Mutating a nanobody against a Phenylobacterium repeat protein

Target, a homing endonuclease associated repeat-containing protein from Phenylobacterium, or possibly one domain of it: MTDRPRHRTATDDELLEDLRRLLDEHGKLTMSLIEASPITRSPNTYVRRFGSLTAAYARIGYKMSERQCAAAARFRRPQRNG

Starting binder, a nanobody (VHH) of 118 residues: QVQLQESGGGLVQAGGSLRLSCAASGTILSIYPVGWYRQAPGKERELVAGITTSGGANYADSVKSRFTISRDNAKNTVYLQMNSLKPEDTAVYYCAALRVAGGINVYWGQGTQVTVSS

Here is the predicted structure of the unmutated complex.
């Protein structure tokens, strides 16, 4: 008996709107941020309703890999004078 | 440092109203998302209401339309207006502020008891 009790159910749209607001506040999403947030349900709620956090992210247009890829890609710059 | 202090709890008859306050010191509370949580005896703590820095609000289904979260920036305070209270609302209510600065920190108040008699 370890999961947070559920109240009568938030709709998928309400859950996604909460997640979008969290994204707007912080510019990115992580499991730890969602768990700590007073403006979303728990990560387990999103996994249960949408199949995964990644699926929930897709519903709101958040692409974690874009931000990761952008950070990684900025490394390659031509050298000058050697 | 963020310091949070709740007030406004107490005993009230079913159908009554209370207004909880969460006052902050050591920072400007309006730059953080803030939530009200509650914990009844023998139950897990649950999110009741949250408010974004821009004032957008969200609510647990069990309190929707009866509770209203709001900010007063001039008083550095977040409120929970609780109307049409039911015995099921009996709990310790906590406010919490989410700070993301080099890591995730949640600052909790001490809690205020709300007891709703039938």

The site spans helices and loops of the target. The helices supply charged and polar residues such as D18, R21, E25 and H26, along with the nonpolar L33 and A36. The loops supply H7 to A10 and S37 to R41, including the nonpolar pair P38 and I39. Numbering runs sequentially along each chain and follows no antibody scheme.

At the start, binder P33, Y37, L47 and L98 gather around target P38, while binder P33, T52 and N58 meet target I39. Binder T53 forms hydrogen bonds with target E25. All structures and binding changes here are computed, with nothing measured in the lab. Each mutant is compared with the parent sequence, meaning the best design up to that point, and all mutations are in the binder.

1. Is the T52S mutant expected to bind the target less or more avidly than the parent sequence?

Prediction: More avidly. In CDR2, binder T52 rests against target I39, and serine does the same, keeping the hydroxyl while shedding a methyl group. The smaller side chain may fit more easily, but the unchanged contact does not explain the gain. T52S is carried forward.

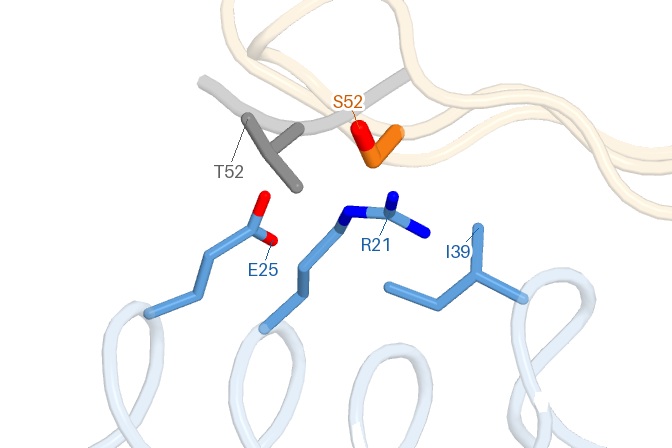
T52S beside target R21, E25 and I39, with the old side chain in gray, the new one in orange and target residues in blue. The close-ups each come from a single predicted structure, whose polar contacts are dashed; the description keeps to bonds found in a majority of the models.

2. How does the N58Y mutant fare against the target compared with the parent sequence?

Prediction: It fares far worse. Binder N58, in CDR2, lies against target I39 and forms a hydrogen bond to the backbone of target P38. With tyrosine there, the nanobody cannot be placed reliably on the target. A small amide suits a close approach to backbone, and a bulky ring probably does not. N58 stays.

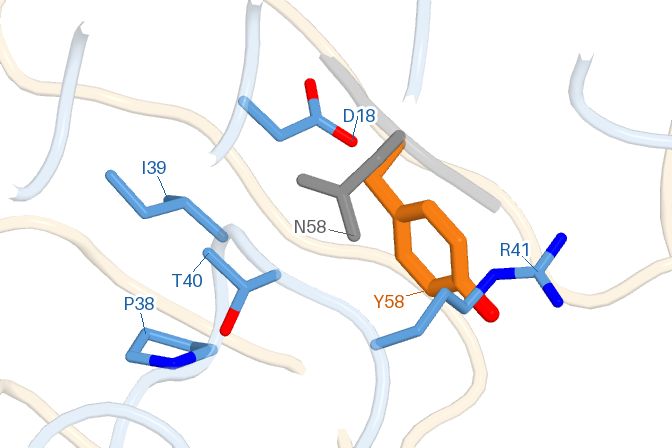
N58Y with target D18, P38, I39, T40 and R41.

3. Is the I31L/P33D/G56Y mutant predicted to be a weaker or stronger partner for the target?

Prediction: Stronger, it appears. In CDR2, binder G56 only grazes target R21, whereas Y56 lies against target D18, R21 and I39 and hydrogen-bonds to D18. Tyrosine suits such a mixed patch, offering a broad ring and a polar tip. In CDR1, replacing P33 with aspartate keeps the contact with target P38, gives up I39 and adds a hydrogen bond to H26, though it puts a negative charge near target E25. Binder position 31 makes no lasting contact with either side chain.

Elsewhere, binder N58 gains hydrogen bonds to target D18 and the I39 backbone, while binder Y37 loses target P38 and binder L98 loses target S37 and P38. This comparison cannot divide the credit among the three mutations, and all are carried forward.

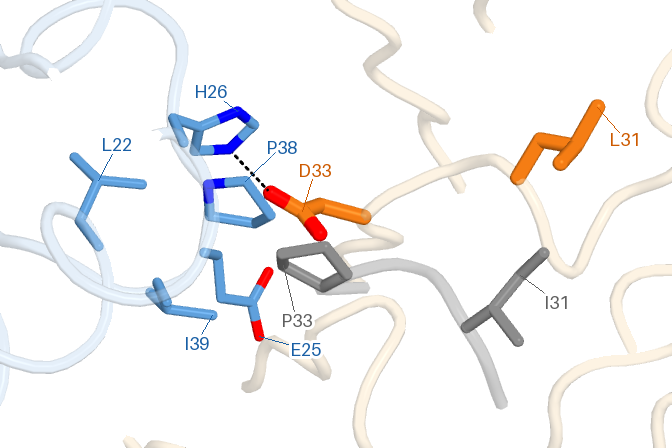
P33D and I31L with target L22, E25, H26, P38 and I39.

4. Would G35F/Y56D/I104F help or hurt the interaction with the target?

Prediction: Hurt, and badly. In the parent sequence, G35 of CDR1 just brushes target P38, Y56 bonds to target D18, and I104 of CDR3 leans on target S32 and L33. The mutant has no dependable binding geometry. Aspartate near target D18 may be repelled, and either phenylalanine could crowd its surroundings, but these effects cannot be separated. None of the mutations is kept.

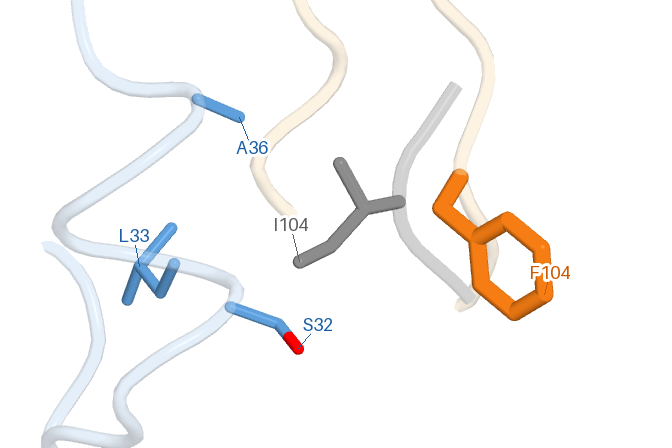
I104F with target S32, L33 and A36.

5. Does the modelled G35I/S52N/Y56W mutant bind less or more avidly than the parent sequence?

Prediction: Far less avidly. All three side chains grow: at G35 near target P38, at S52, which in this parent touches target I39 and hydrogen-bonds to E25, and at Y56. Tryptophan remains aromatic but lacks the hydroxyl that tyrosine can offer target D18. No trustworthy complex emerges, so crowding and lost hydrogen bonds are only possible causes. The parent sequence stands.

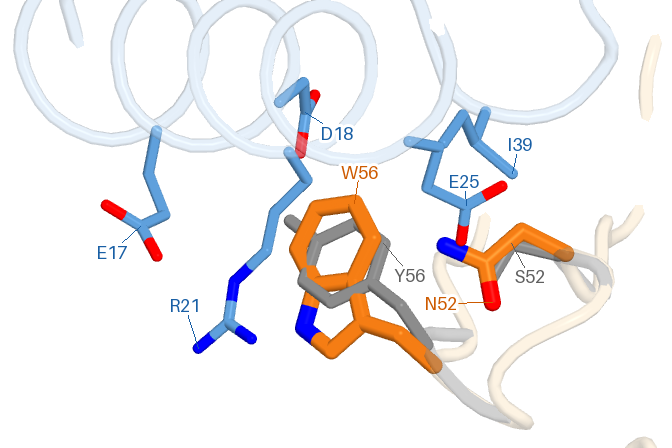
Y56W and S52N with target E17, D18, R21, E25 and I39.

6. How does D33A/S54R/V106N fare compared with the parent sequence?

Prediction: It fares much worse. Before mutation, binder D33 hydrogen-bonds to target H26, S54 in CDR2 hydrogen-bonds to target E25, and V106 in CDR3 scarcely reaches target A36. Removing an acid and adding a base near E25 looks attractive by charge alone, yet the mutant's position on the target is uncertain. The short polar side chains may matter more than the charge balance, although V106N could also contribute. The mutant is set aside.

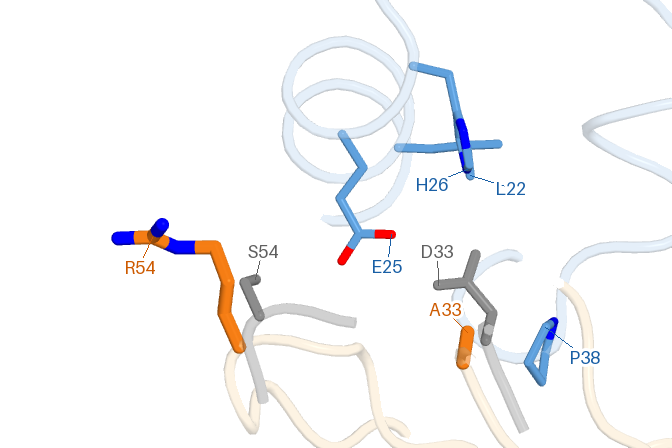
D33A and S54R with target L22, E25, H26 and P38.

7. Is the Y56P mutant expected to be a weaker or stronger partner?

Prediction: Much weaker, it appears. Proline still touches target R21 but loses tyrosine's contacts with target D18 and I39, including the hydrogen bond. New contacts from binder D33 to target I39 and from binder L98 to target P38 do not compensate. This single mutation suggests that the tyrosine's reach matters, though proline may also strain the CDR2 backbone. Y56 stays.

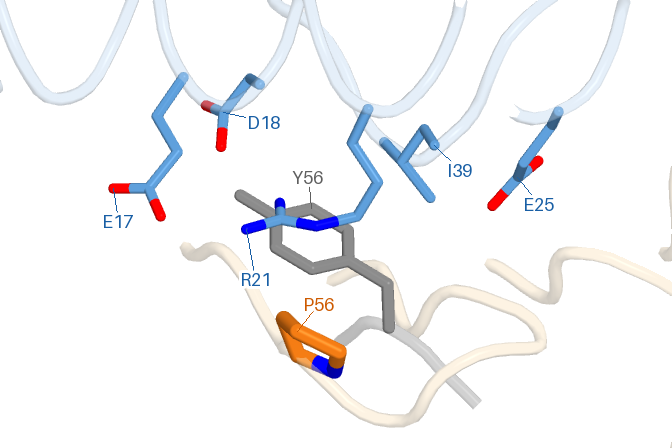
Y56P with target E17, D18, R21, E25 and I39.

8. Would V34I/G35S/L98F help or hurt the interaction?

Prediction: Hurt, by a wide margin. Binder V34 and G35 in CDR1 make only glancing contact with target P38, while L98 in CDR3 sits against target A36. Enlarging all three leaves the nanobody without a convincing placement. Space may be limited around this stretch of the target, but no one mutation can be blamed. The parent sequence is retained.

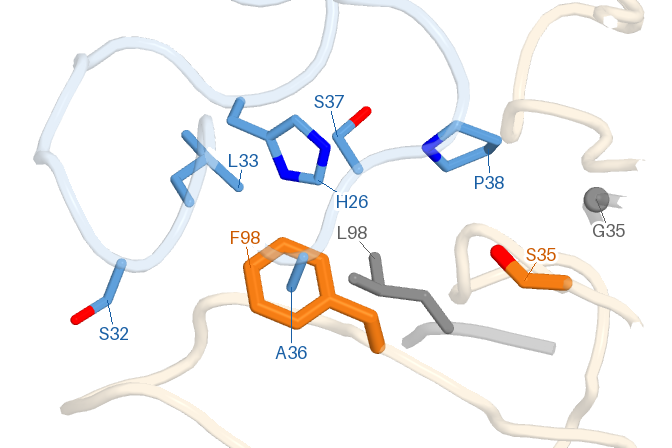
L98F and G35S with target L33, A36, S37 and P38.

9. Is the L98Y mutant predicted to bind less or more avidly than the parent sequence?

Prediction: Far less avidly. Exchanging the leucine that meets target A36 for tyrosine is enough to leave the binding arrangement unresolved. A rigid ring with a polar tip may fit poorly against this small nonpolar residue. The earlier mutant containing L98F is consistent with a dislike of rings here, though it carries other changes. L98Y is dropped.

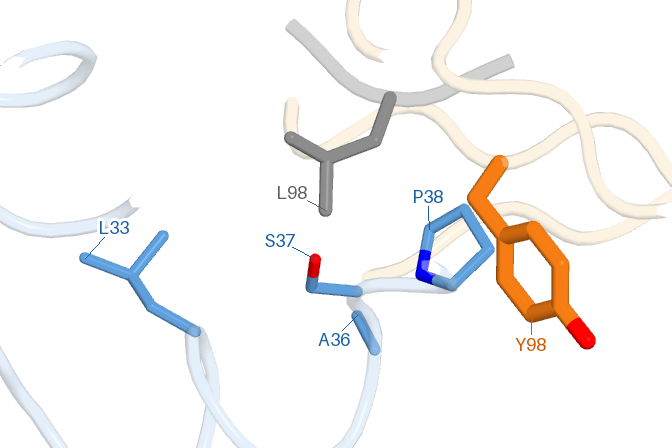
L98Y with target L33, A36, S37 and P38.

10. How does the D33S/S52T/Y56S mutant fare against the target?

Prediction: It fares far worse than the parent sequence. Binder D33, S52 and Y56 hydrogen-bond to target H26, E25 and D18, respectively. Every replacement has a hydroxyl, yet no reliable complex results. Serine at 56 is probably too short to stand in for tyrosine, and S52T reverses an earlier favorable mutation, but each one's share of the loss is unknown. None is kept.

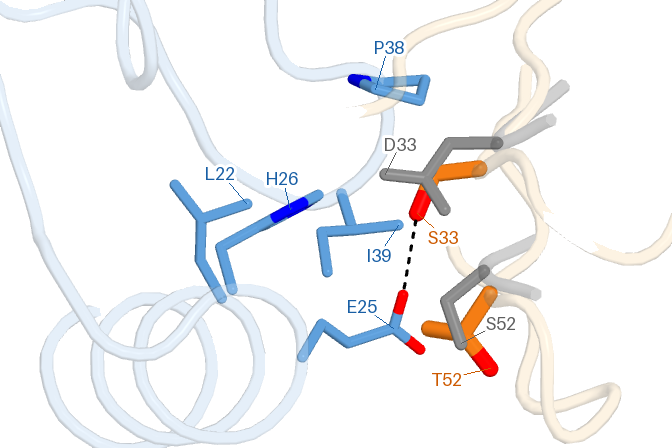
D33S and S52T with target L22, E25, H26, P38 and I39.

11. Is the modelled L98M mutant a weaker or stronger partner for the target?

Prediction: Stronger, it appears. Where binder L98 meets only target A36, methionine extends across target L33, A36, S37 and P38. Its unbranched, flexible side chain can plausibly follow this largely nonpolar surface from helix to loop in a way that branched leucine and stiff aromatic rings cannot. L98M joins the parent sequence.

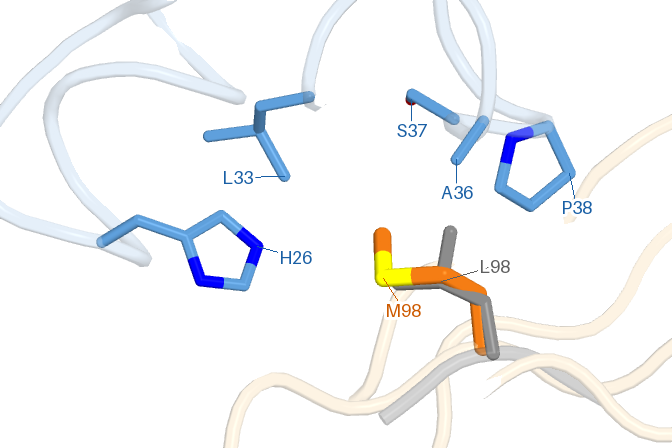
L98M with target H26, L33, A36, S37 and P38.

12. Would I51L help or hurt the interaction with the target?

Prediction: Hurt. Both isoleucine and leucine at this CDR2 position only skim target I39, so the contacts do not account for the loss. Moving the side chain's branch point might alter how the nanobody supports its own loop. I51 stays.

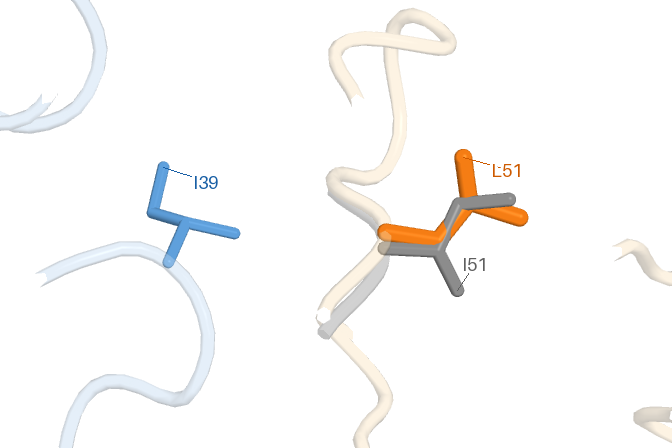
I51L with target I39.

13. Is the G55S mutant expected to bind less or more avidly than the parent sequence?

Prediction: About equally avidly. Neither glycine nor serine at this CDR2 position keeps up any contact with the target. A small polar side chain seems to be tolerated without adding anything, and the parent sequence keeps G55.

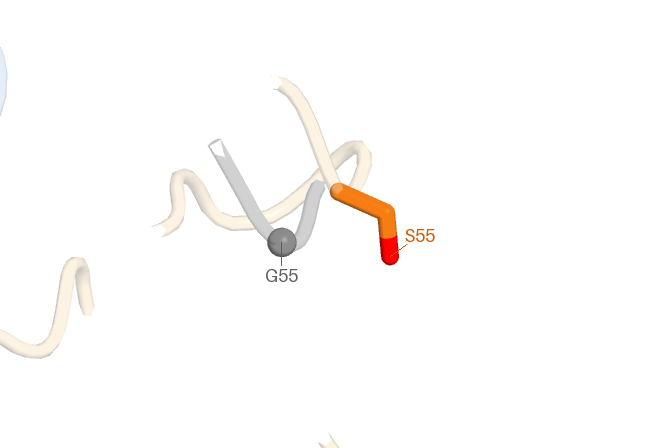
G55S, with no target residue near enough to be drawn.

14. How does D33N/S52Y/Y56D fare compared with the parent sequence?

Prediction: It fares much worse. Asparagine would remove the like-charge pairing of binder D33 with target E25. However, S52Y puts a large ring where serine nestles against target I39, and Y56D brings an acid toward target D18 in place of a hydrogen bond donor. The mutant cannot be positioned with confidence, so crowding and repulsion remain inferences, and the effect of D33N alone is unknown. The parent sequence is unchanged.

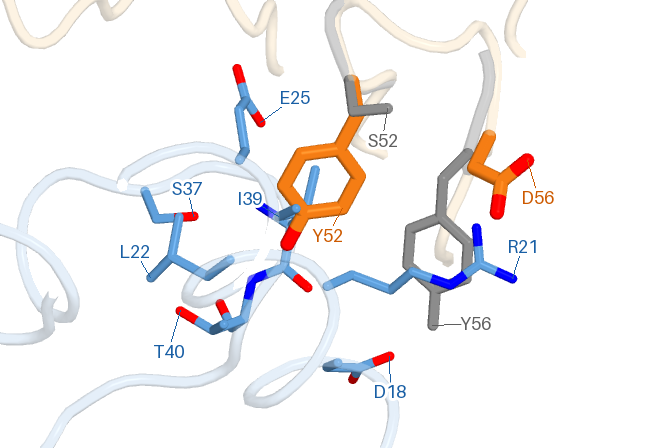
Y56D and S52Y with target D18, R21, E25 and I39.

15. Is the Y56Q mutant predicted to be a weaker or stronger partner?

Prediction: Far weaker, it appears. Glutamine can donate hydrogen bonds, but here it only rests on target R21, and tyrosine's links to target D18 and I39 disappear. Binder D33 picks up target I39 and binder Y37 picks up target P38, without offsetting the loss. Polarity alone seems a poor substitute for a ring that holds a hydroxyl in place. Y56 is retained.

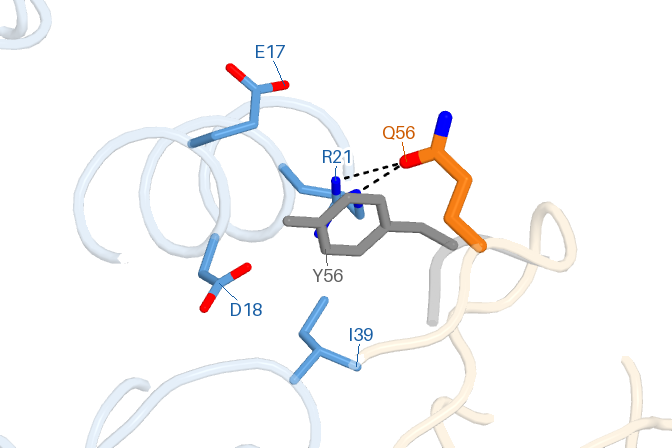
Y56Q with target E17, D18, R21 and I39.

16. Would D33R/I51L/V100L help or hurt the interaction?

Prediction: Hurt, severely. In the parent sequence, D33 lies on target P38 near E25, I51 hardly reaches target I39, and V100 of CDR3 touches target H26. Arginine could in principle pair with E25, but no credible arrangement is found for the mutant. Added bulk at 33 or 100 may interfere, and I51L is already unfavorable alone, so the charge reversal cannot be judged separately. All three are discarded.

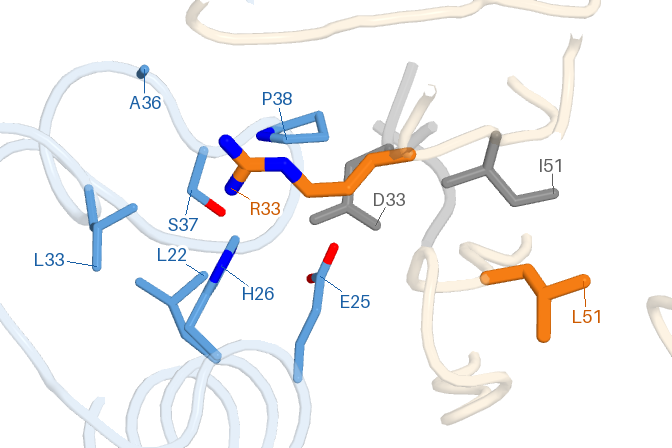
D33R and I51L with target L22, E25, H26, L33 and P38.

17. Does the modelled Y56V mutant bind less or more avidly than the parent sequence?

Prediction: Less avidly. Valine keeps the contact with target R21 but not those with D18 and I39. Binder N58 also loses its hydrogen bonds to target D18 and the I39 backbone, while binder D33 gains contact with I39. Valine probably lacks the reach to span this patch, though the contacts do not show why it costs less than proline or glutamine. Y56 stays.

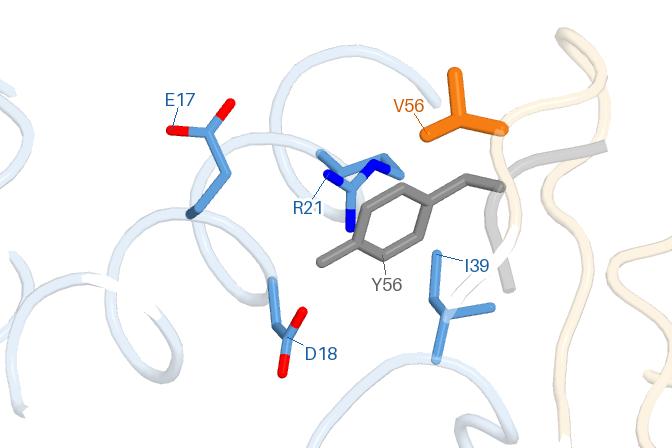
Y56V with target E17, D18, R21 and I39.

The best design overall is mutant 11, which carries I31L/P33D/T52S/G56Y/L98M relative to the start. It is predicted to bind far better than the starting nanobody, with moderate confidence in the modelled interface.

Its sequence: QVQLQESGGGLVQAGGSLRLSCAASGTILSLYDVGWYRQAPGKERELVAGISTSGYANYADSVKSRFTISRDNAKNTVYLQMNSLKPEDTAVYYCAAMRVAGGINVYWGQGTQVTVSS

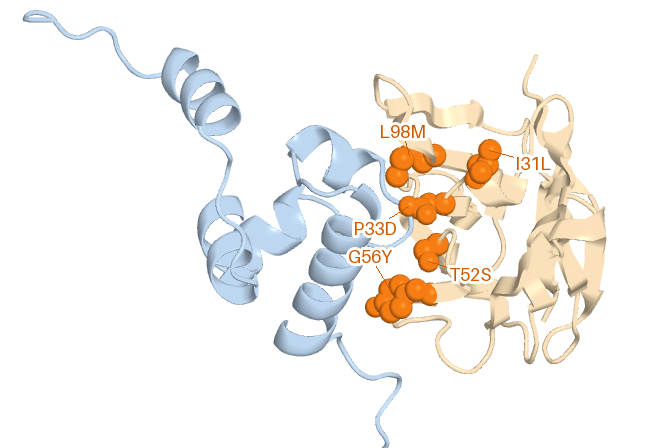
The whole final complex, with the target in pale blue, the binder in pale orange and side chains that differ from the start as orange spheres.

The predictions favor a binder that surrounds target P38 and I39 while offering hydrogen bonds to the acids D18 and E25. CDR2 carries much of this interface. Tyrosine is preferred at binder 56, where it spans target D18, R21 and I39. Small polar side chains accompany it: serine at 52 against target I39, threonine at 53 bonding to target E25, and asparagine at 58 bonding to target D18 and the I39 backbone. In CDR3, flexible, nonpolar methionine is favored at 98, with binder V100 on target H26 and binder I104 on target S32 and L33.

The framework contributes too, although no mutant tests it: binder L47 meets target P38, and binder D61 and K64 form salt bridges with target R41 and E14, respectively. Binder D33 covers target P38 despite the nearby E25, but it is never changed alone, so the best side chain there remains open.

The predictions argue against tyrosine at binder 58 or 98, leucine at 51, and proline, glutamine or valine at 56. More tentatively, because the evidence comes from combined mutations, they discourage added bulk at 35, large side chains at 52, and an acid at 56 facing target D18.